Fitting an antibody Fv to a carrier domain from Brevibacillus

This site poses a mixed chemical problem. Exposed nonpolar side chains lie beside a run of aspartates and glutamates, so a binder has to cover a greasy surface without stranding the neighbouring carboxylates, which are costly to strip of water. The target is a carrier domain-containing protein from Brevibacillus, possibly just one domain of it.

Target sequence: MGTTNSADYGLVIKNDLAEIIKSHYGQEVDPASISNDLDIIKQYNLDSIVIMELLVTIEKRFDIQIEDDELSSELVRTIHTVVTYIQSKKR

Starting Fv: VH: EVQLVESGGGLVKPGGSLRLSCAASGFTLSDNHSNWVRQAPGKGLEWVGRIKPKFLGSPTDYAAPVKGRFTISRDDSKNTLYLQMNSLKSEDTAVYYCTTYVEIPGSKIRVPYWGQGTLVTVSS VL: QSVLTQPPSVSGAPGQRVTISCTGSSSNIGAGKKVYWYQQLPGTAPKLIIYGNNKRPSGVPDRFSASKSGPSASLAITGLQAEDEADYYCQSGDSGRRGATVFGTGTKVTVL

Co-folded model of the target and the binder:
């Protein structure tokens, strides 16, 4: 019962995303303003380099490994999708 | 149509080197996980190593018997995967396959596609 | 040096059912990793016949089916036909070595 809930995962990912966007694009993003259902790829015009950084960050942050058969270009489209995927890896 | 075509196999002496190529068509190689798998004559399938997609930083990993001797690389401009094999041994004799996870048309699911293989023979 | 264990051979008459076991461990199938099955005809590359534990690619007959339970998986071939005579391999990921892939030892199916 001591596992982090989905809201905690979502906030962590939003903070990481904001830092990655700032680092790569120089754009300031308030993590609290990122809706869980927002298409972050479209909203922030994420390129493959930034998507790679986000996925690597998720792997490190949550101590998971993205398997070959689990990889999808849609994996990081929304915060909700990322949280759902992380939860599936922690079961 | 998804295709993977291996080439560069042949006869080589122990201690020698050989570079295998895997030309991909019908999809973008750098967006996908790619593997080398080998099969010694009359034996089973053995994973050799893998390169992750470019958006994951293209990290590589290798099976213990080949680590330090084999190097996987990818040339995105040619859509081609490579296996550089150095310090070859007789136990490296095998058919070498490349295999890449590619999205099924009309689906979000990725499955492995295989080339036809290229034979490497390490013999005096 | 993980490996998935399969029987070396199974056989059946035309029209019969055969099954092939694939026994893994807590570091692969038992960790919830997905299982793939391949058919390899003599002199050819492996052909994917099952992905995602139990799903068939387009063009693979429904007489091929698979299941997974705990650290083990099973492939079933019903209505056995002469062209089913081949080697069959299971495959899984392996969390004991991150990103590594592990194959089964292989099973020769003989049609009597």
């Amino acid at each position: 019962m001591g596992t982090t809930n989905s809201a905690d995962y979502g906030l962590v990912i939003k903070n990481d995303l904001a830092e990655i966007i700032k680092s790569h694009y120089g754009q300031e993003v308030d993590p609290a303003s990122i809706s869980n259902d927002l298409d972050i790829i479209k909203q922030y015009n994420l390129d493959s380099i930034v998507i790679m950084e986000l996925l690597v960050t998720i792997e490190k942050r949550f101590d998971i490994q993205i398997e070959d058969d689990e990889l999808s270009s849609e994996l990081v489209r929304t915060i909700h999708t990322v949280v759902t995927y992380i939860q599936s890896k922690k079961r | 149509e998804v295709q993977l075509v291996e080439s560069g196999g042949g006869l080589v002496k122990p201690g020698g080197s050989l570079r295998l190529s895997c030309a991909a068509s019908g999809f973008t190689l750098s967006d996908n996980h790619s593997n080398w798998v080998r099969q010694a004559p009359g034996k089973g399938l053995e994973w050799v190593g893998r390169i992750k997609p470019k958006f994951l930083g293209s990290p590589t990993d290798y099976a213990a018997p080949v680590k330090g001797r084999f190097t996987i690389s990818r040339d995105d401009s040619k859509n081609t995967l490579y296996l550089q094999m150095n310090s070859l041994k007789s136990e490296d004799t095998a058919v070498y396959y490349c295999t890449t996870y590619v999205e099924i048309p009309g689906s979000k699911i990725r499955v492995p596609y295989w080339g036809q293989g290229t034979l490497v023979t390490v013999s005096s | 040096q993980s490996v998935l264990t399969q029987p070396p051979s199974v056989s059946g008459a035309p029209g019969q059912r055969v099954t092939i076991s694939c026994t893994g461990s807590s570091s692969n199938i038992g960790a919830g990793k997905k299982v793939y099955w391949y058919q390899q005809l003599p002199g050819t590359a492996p052909k994917l016949i099952i992905y995602g534990n139990n799903k068939r690619p387009s063009g693979v007959p429904d007489r091929f089916s698979a299941s997974k339970s705990g650290p083990s998986a099973s492939l079933a071939i019903t209505g056995l036909q002469a062209e089913d005579e081949a080697d069959y391999y299971c495959q899984s990921g392996d969390s004991g070595r991150r990103g590594a892939t592990v194959f089964g030892t292989g099973t020769k199916v003989t049609v009597l």

All structures and binding changes here are computed, and none has been confirmed by measurement. Numbering runs sequentially along each chain and follows no antibody scheme. Residues marked VH or VL belong to the binder, and the rest belong to the target. Each mutant is built on the best design so far and compared with it.

1. Is phenylalanine in place of VH Lys52 a gain, a loss or neutral for binding? Prediction: a large gain. The starting Fv cannot be placed on the target with confidence, so there are no reliable old contacts to compare. In the mutant, VH Phe52 in CDR-H2 rests against Leu71. A ring is a reasonable partner for an exposed leucine, but one contact cannot be assumed to explain the emergence of a whole binding mode. This becomes the best design so far.

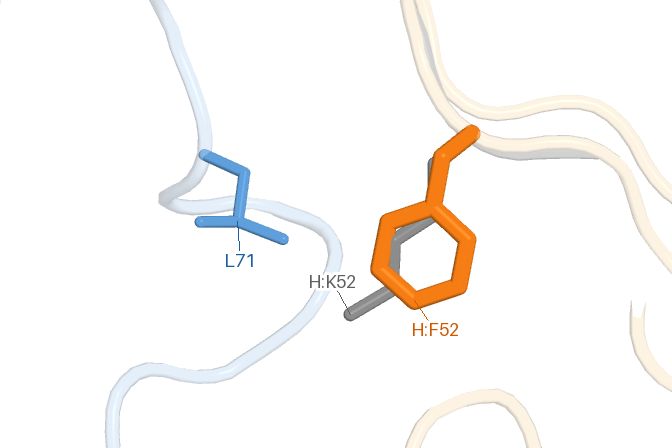
Phenylalanine in place of VH Lys52 beside Leu71, with the old binder laid onto the new pose, the old side chain gray, the new one orange and target residues blue. Throughout, dashed lines are the polar contacts of just the one model drawn; some don't hold up in repeat predictions, and the text doesn't count them.

2. Is valine in place of VH Ile109 worth having? Prediction: not for binding, where no change is expected. Neither side chain keeps a steady hold on the target from this CDR-H3 position, so trimming one carbon probably leaves the interface as it was. VH Ile109 stays.

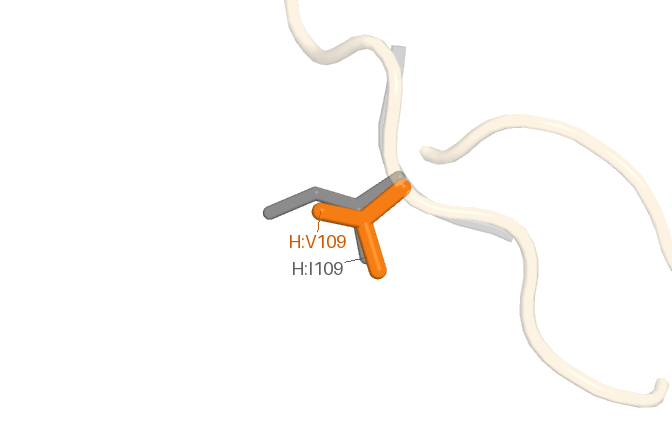
Valine in place of VH Ile109, with no target residue near enough to draw.

3. Does the Fv bind better with leucine in place of VL Lys33? Prediction: yes, better. The lysine, in CDR-L1, hydrogen-bonds to Gln65 and lies against Glu67. Leucine gives up the hydrogen bond but packs against both. Glutamine and glutamate have nonpolar stems, and covering them may be worth more than an exposed hydrogen bond that competes with water. The replacement is carried forward.

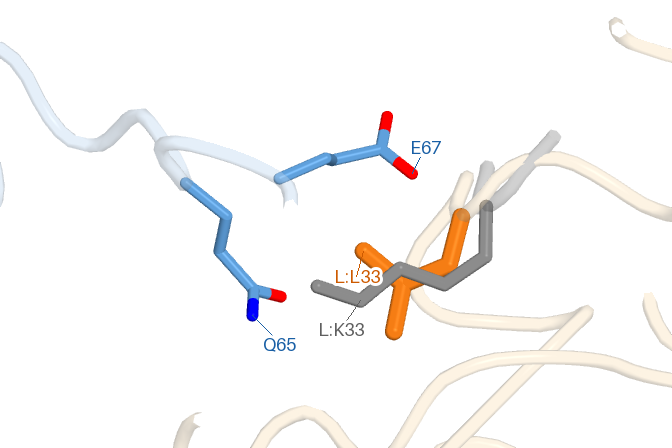
Leucine in place of VL Lys33, with Gln65 and Glu67.

4. Does threonine in place of VH His33 disrupt association with the target? Prediction: no, association is promoted. The histidine, in CDR-H1, only leans on Asp68. Threonine keeps that contact and adds a hydrogen bond to the Asp68 backbone. Its short side chain seems to put a hydroxyl where the main chain can use it. This replacement is kept too.

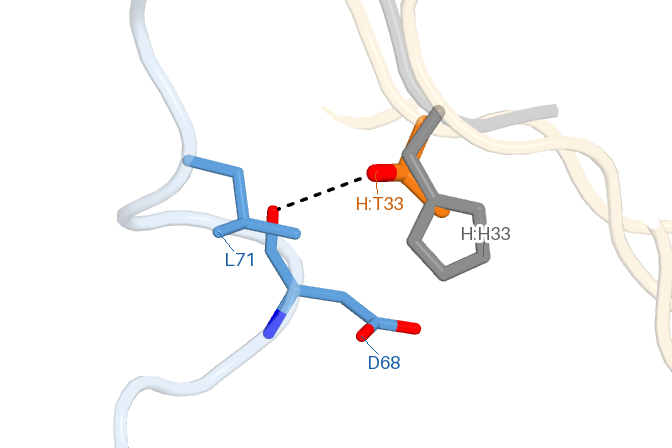
Threonine in place of VH His33, with Asp68 and Leu71.

5. How should glycine in place of VL Ser95 be labelled: gain, loss or neutral? Prediction: neutral. The serine in CDR-L3 just grazes Gln65, and glycine makes no lasting contact. Nearby, VL Arg97 comes to rest on Glu59, with no evident net benefit. The serine apparently contributes little, and the best design so far is unchanged.

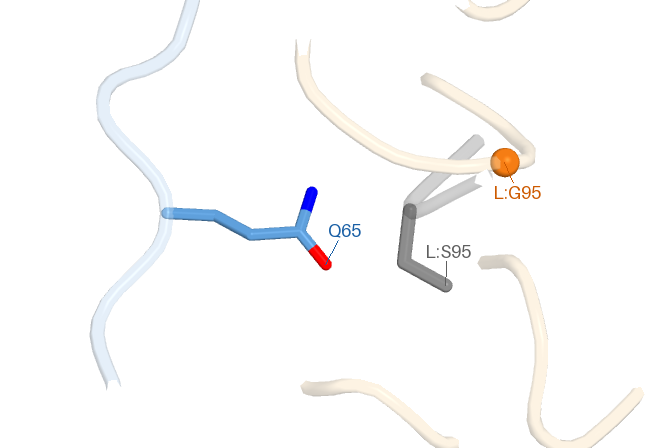
Glycine in place of VL Ser95, with Gln65.

6. Would aspartate in place of VL Gly99 be worthwhile? Prediction: not for binding, which should stay about the same. This CDR-L3 glycine only brushes Asp68. An added carboxylate might be repelled by so acidic a target, but it makes no steady contact and presumably stays in water. The mutant is set aside.

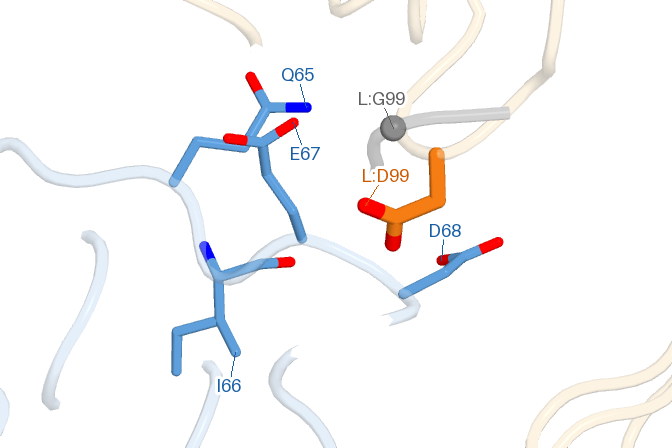
Aspartate in place of VL Gly99, with Gln65, Ile66, Glu67 and Asp68.

7. Is the target bound better with asparagine in place of VL Lys34? Prediction: no, worse. This CDR-L1 lysine forms salt bridges with Glu67, Asp69 and Glu70, although it also sits near the like charge of Lys89. Asparagine keeps the packing and backbone hydrogen bond to Glu67, adds another hydrogen bond to it and escapes the repulsion. However, the salt bridges vanish, as does the bond from VH Thr33 to the Asp68 backbone. A neutral amide seems a poor substitute for a cation among clustered carboxylates, and the lysine stays.

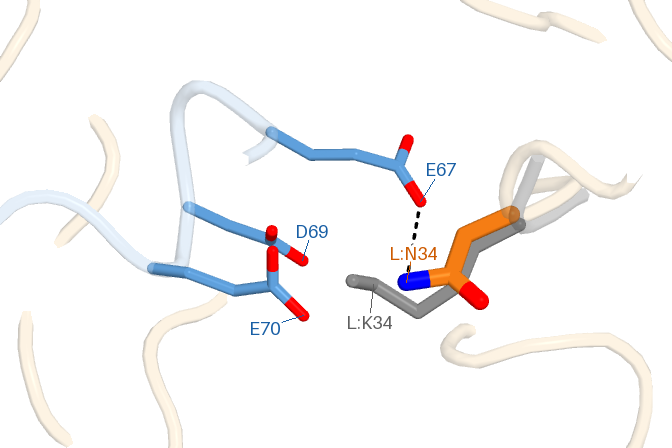
Asparagine in place of VL Lys34, with Glu67, Asp69 and Glu70.

8. Does asparagine in place of VH Phe52 disrupt the complex? Prediction: no, association is essentially unaffected. The ring's contact with Leu71 gives way to a hydrogen bond with Asp68, while neighbouring VH Pro53 takes up packing against Leu71. The exchange appears to balance, so an aromatic ring is not essential here. With nothing gained, VH Phe52 remains.

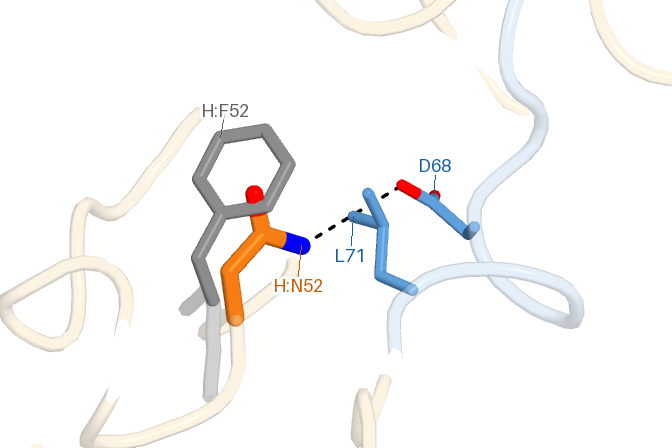
Asparagine in place of VH Phe52, with Asp68 and Leu71.

9. Does phenylalanine in place of VH Leu56 count as a gain, a loss or neutral? Prediction: a loss. The leucine in CDR-H2 fits against Met52, Leu55 and Leu71. Phenylalanine touches these and also Ile51 and Ser72, but its neighbours rearrange. VH Pro53 meets Leu71, and VH Phe55 leaves Leu71 and Ser72 for Ile41 and Val76. The larger ring probably crowds its neighbour out of a better position, so wider contact need not mean a better fit. Leucine is retained.

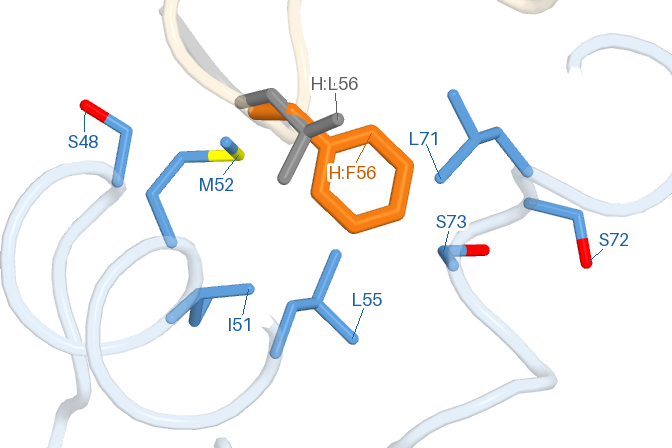
Phenylalanine in place of VH Leu56, with Ile51, Met52, Leu55, Leu71 and Ser72 among the residues drawn.

10. Is tyrosine in place of VH Phe55 worth adopting? Prediction: probably not, as binding is expected to fall sharply. The phenylalanine, also in CDR-H2, sits against Ile51, Leu71, Ser72 and Ser73. Tyrosine gains hydrogen bonds to the backbones of both serines but loses Leu71, and VH Thr33 loses its bond to the Asp68 backbone. Accommodating the hydroxyl may pull the ring off the leucine and shift the Fv, at a cost the new bonds do not repay. VH Phe55 stays.

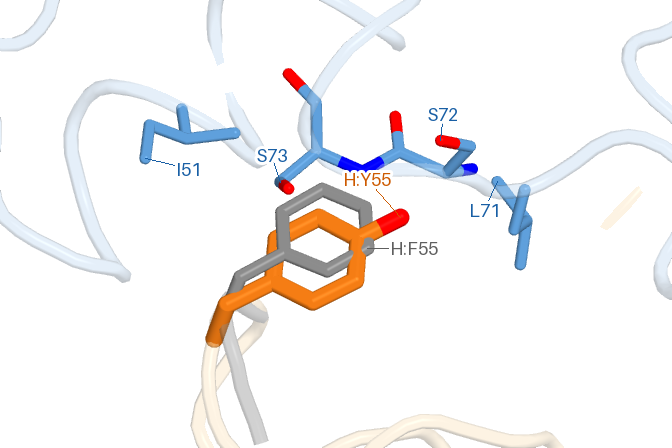
Tyrosine in place of VH Phe55, with Ile51, Leu71, Ser72 and Ser73.

11. Does the Fv bind better with arginine in place of VH Phe52? Prediction: no, about the same. Arginine preserves the contact with Leu71 and adds a salt bridge to Asp68, and VH Pro53 again meets Leu71. The cost of desolvating the charges may offset the bridge. Since phenylalanine, asparagine and arginine all serve in this background, neither aromaticity nor removal of positive charge simply explains the first mutant's gain. The contacts leave lysine's poor showing unexplained. Phenylalanine is kept.

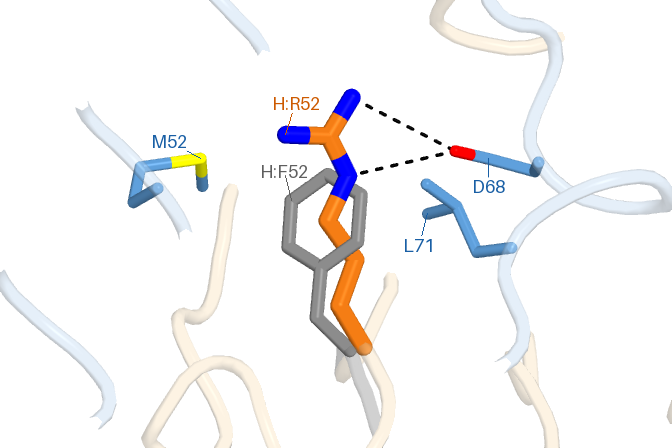
Arginine in place of VH Phe52, with Met52, Asp68 and Leu71.

12. Does glutamate in place of VL Tyr36 disrupt association? Prediction: yes, association is disrupted. The tyrosine, at the end of CDR-L1, makes only glancing contact with Asp69, and glutamate makes no steady contact at all. So small a difference hardly explains the loss. Repulsion from the acidic stretch or weaker support for nearby binder loops could be responsible. The tyrosine remains.

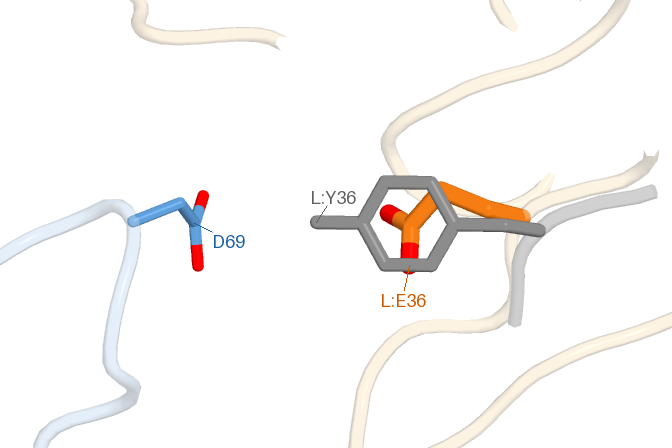
Glutamate in place of VL Tyr36, with Asp69.

13. Which label suits tyrosine in place of VH Gly57: gain, loss or neutral? Prediction: loss. The glycine in CDR-H2 scarcely reaches Ser48, whereas tyrosine packs against it. In exchange, VH Leu56 loses Leu55 and VH Thr33 loses its hydrogen bond to the Asp68 backbone. The loop may need glycine's small size or backbone freedom to seat its nonpolar residues. The replacement is dropped.

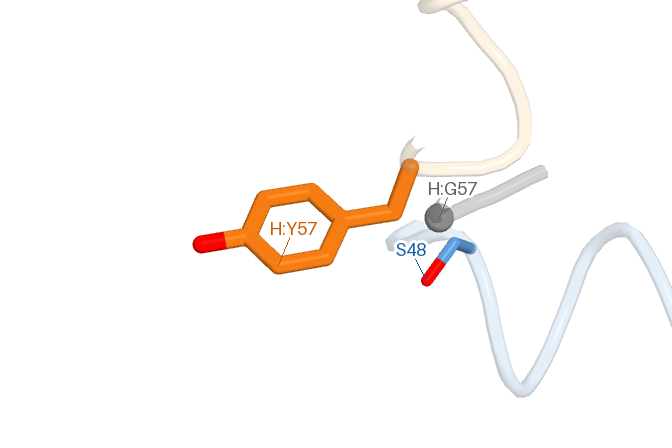
Tyrosine in place of VH Gly57, with Ser48.

14. Is isoleucine in place of VL Leu33 worth making? Prediction: not for binding, as little change is expected. Both isomers lie against Gln65 and Glu67. That fits the idea that this position benefits from nonpolar cover and is indifferent to where the side chain branches. Leucine stays.

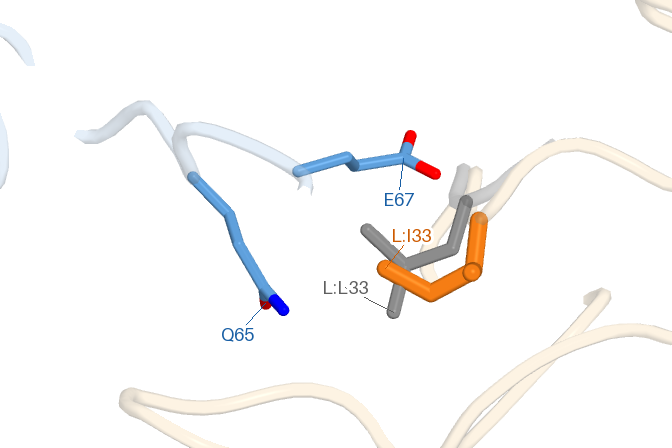
Isoleucine in place of VL Leu33, with Gln65 and Glu67.

15. Does the Fv bind better with lysine in place of VH Tyr101? Prediction: no, far worse. The tyrosine in CDR-H3 lies across Asp68 and Asp69. Lysine touches only Asp69 and forms no salt bridge. VH Arg110 gains a hydrogen bond to the Asp69 backbone and VL Lys34 is no longer close to Lys89, but neither change compensates. The broad ring probably provides a fit that a thin, flexible cation cannot, even beside acids. The tyrosine is retained.

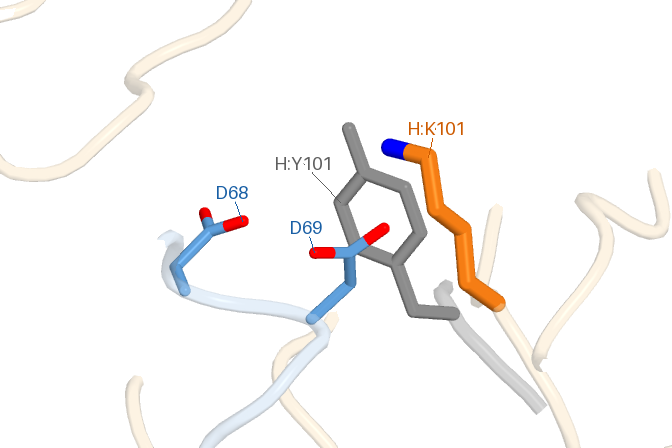
Lysine in place of VH Tyr101, with Asp68 and Asp69.

The best design overall is the fourth mutant, which combines VH Phe52, VL Leu33 and VH Thr33. It is predicted to bind far better than the starting Fv, and its interface is modelled with confidence.

Final Fv: VH: EVQLVESGGGLVKPGGSLRLSCAASGFTLSDNTSNWVRQAPGKGLEWVGRIFPKFLGSPTDYAAPVKGRFTISRDDSKNTLYLQMNSLKSEDTAVYYCTTYVEIPGSKIRVPYWGQGTLVTVSS VL: QSVLTQPPSVSGAPGQRVTISCTGSSSNIGAGLKVYWYQQLPGTAPKLIIYGNNKRPSGVPDRFSASKSGPSASLAITGLQAEDEADYYCQSGDSGRRGATVFGTGTKVTVL

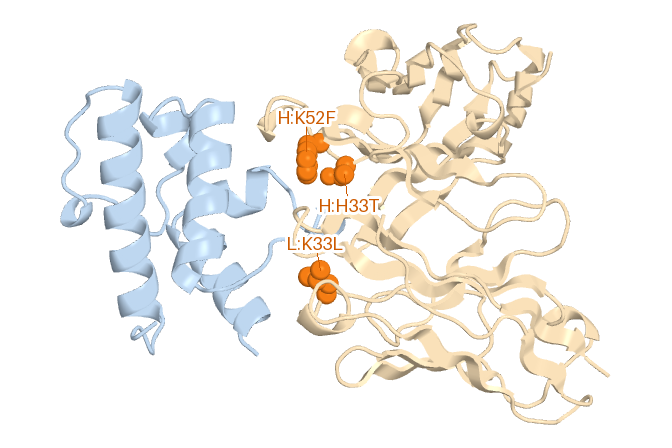
The final complex, with the target pale blue, the binder pale orange and the side chains that differ from the start as orange spheres.

On the target's nonpolar patch of Ile51, Met52, Leu55 and Leu71, the predictions favor closely fitted hydrophobic side chains: phenylalanine at VH 55 and leucine at VH 56, followed by glycine at VH 57. VH 52 is more tolerant, accepting phenylalanine, asparagine or arginine, though the starting lysine fares poorly.

Along the acidic stretch, they favor lysine at VL 34 among Glu67, Asp69 and Glu70, tyrosine at VH 101 over Asp68 and Asp69, and threonine at VH 33 for the Asp68 backbone. Leucine or isoleucine at VL 33 covers Gln65 and Glu67. The modelled interface also includes salt bridges from VH Arg50 to Asp68 and from VL Arg98 to Glu59, and VH Arg110 rests on Asp69, although no mutant tests these arginines.

The predictions argue against extra bulk at VH 56 or VH 57, a hydroxyl on the VH 55 ring, loss of the VL 34 charge and glutamate at VL 36. They also warn against trading a well-seated ring for a positive charge merely because acids are near.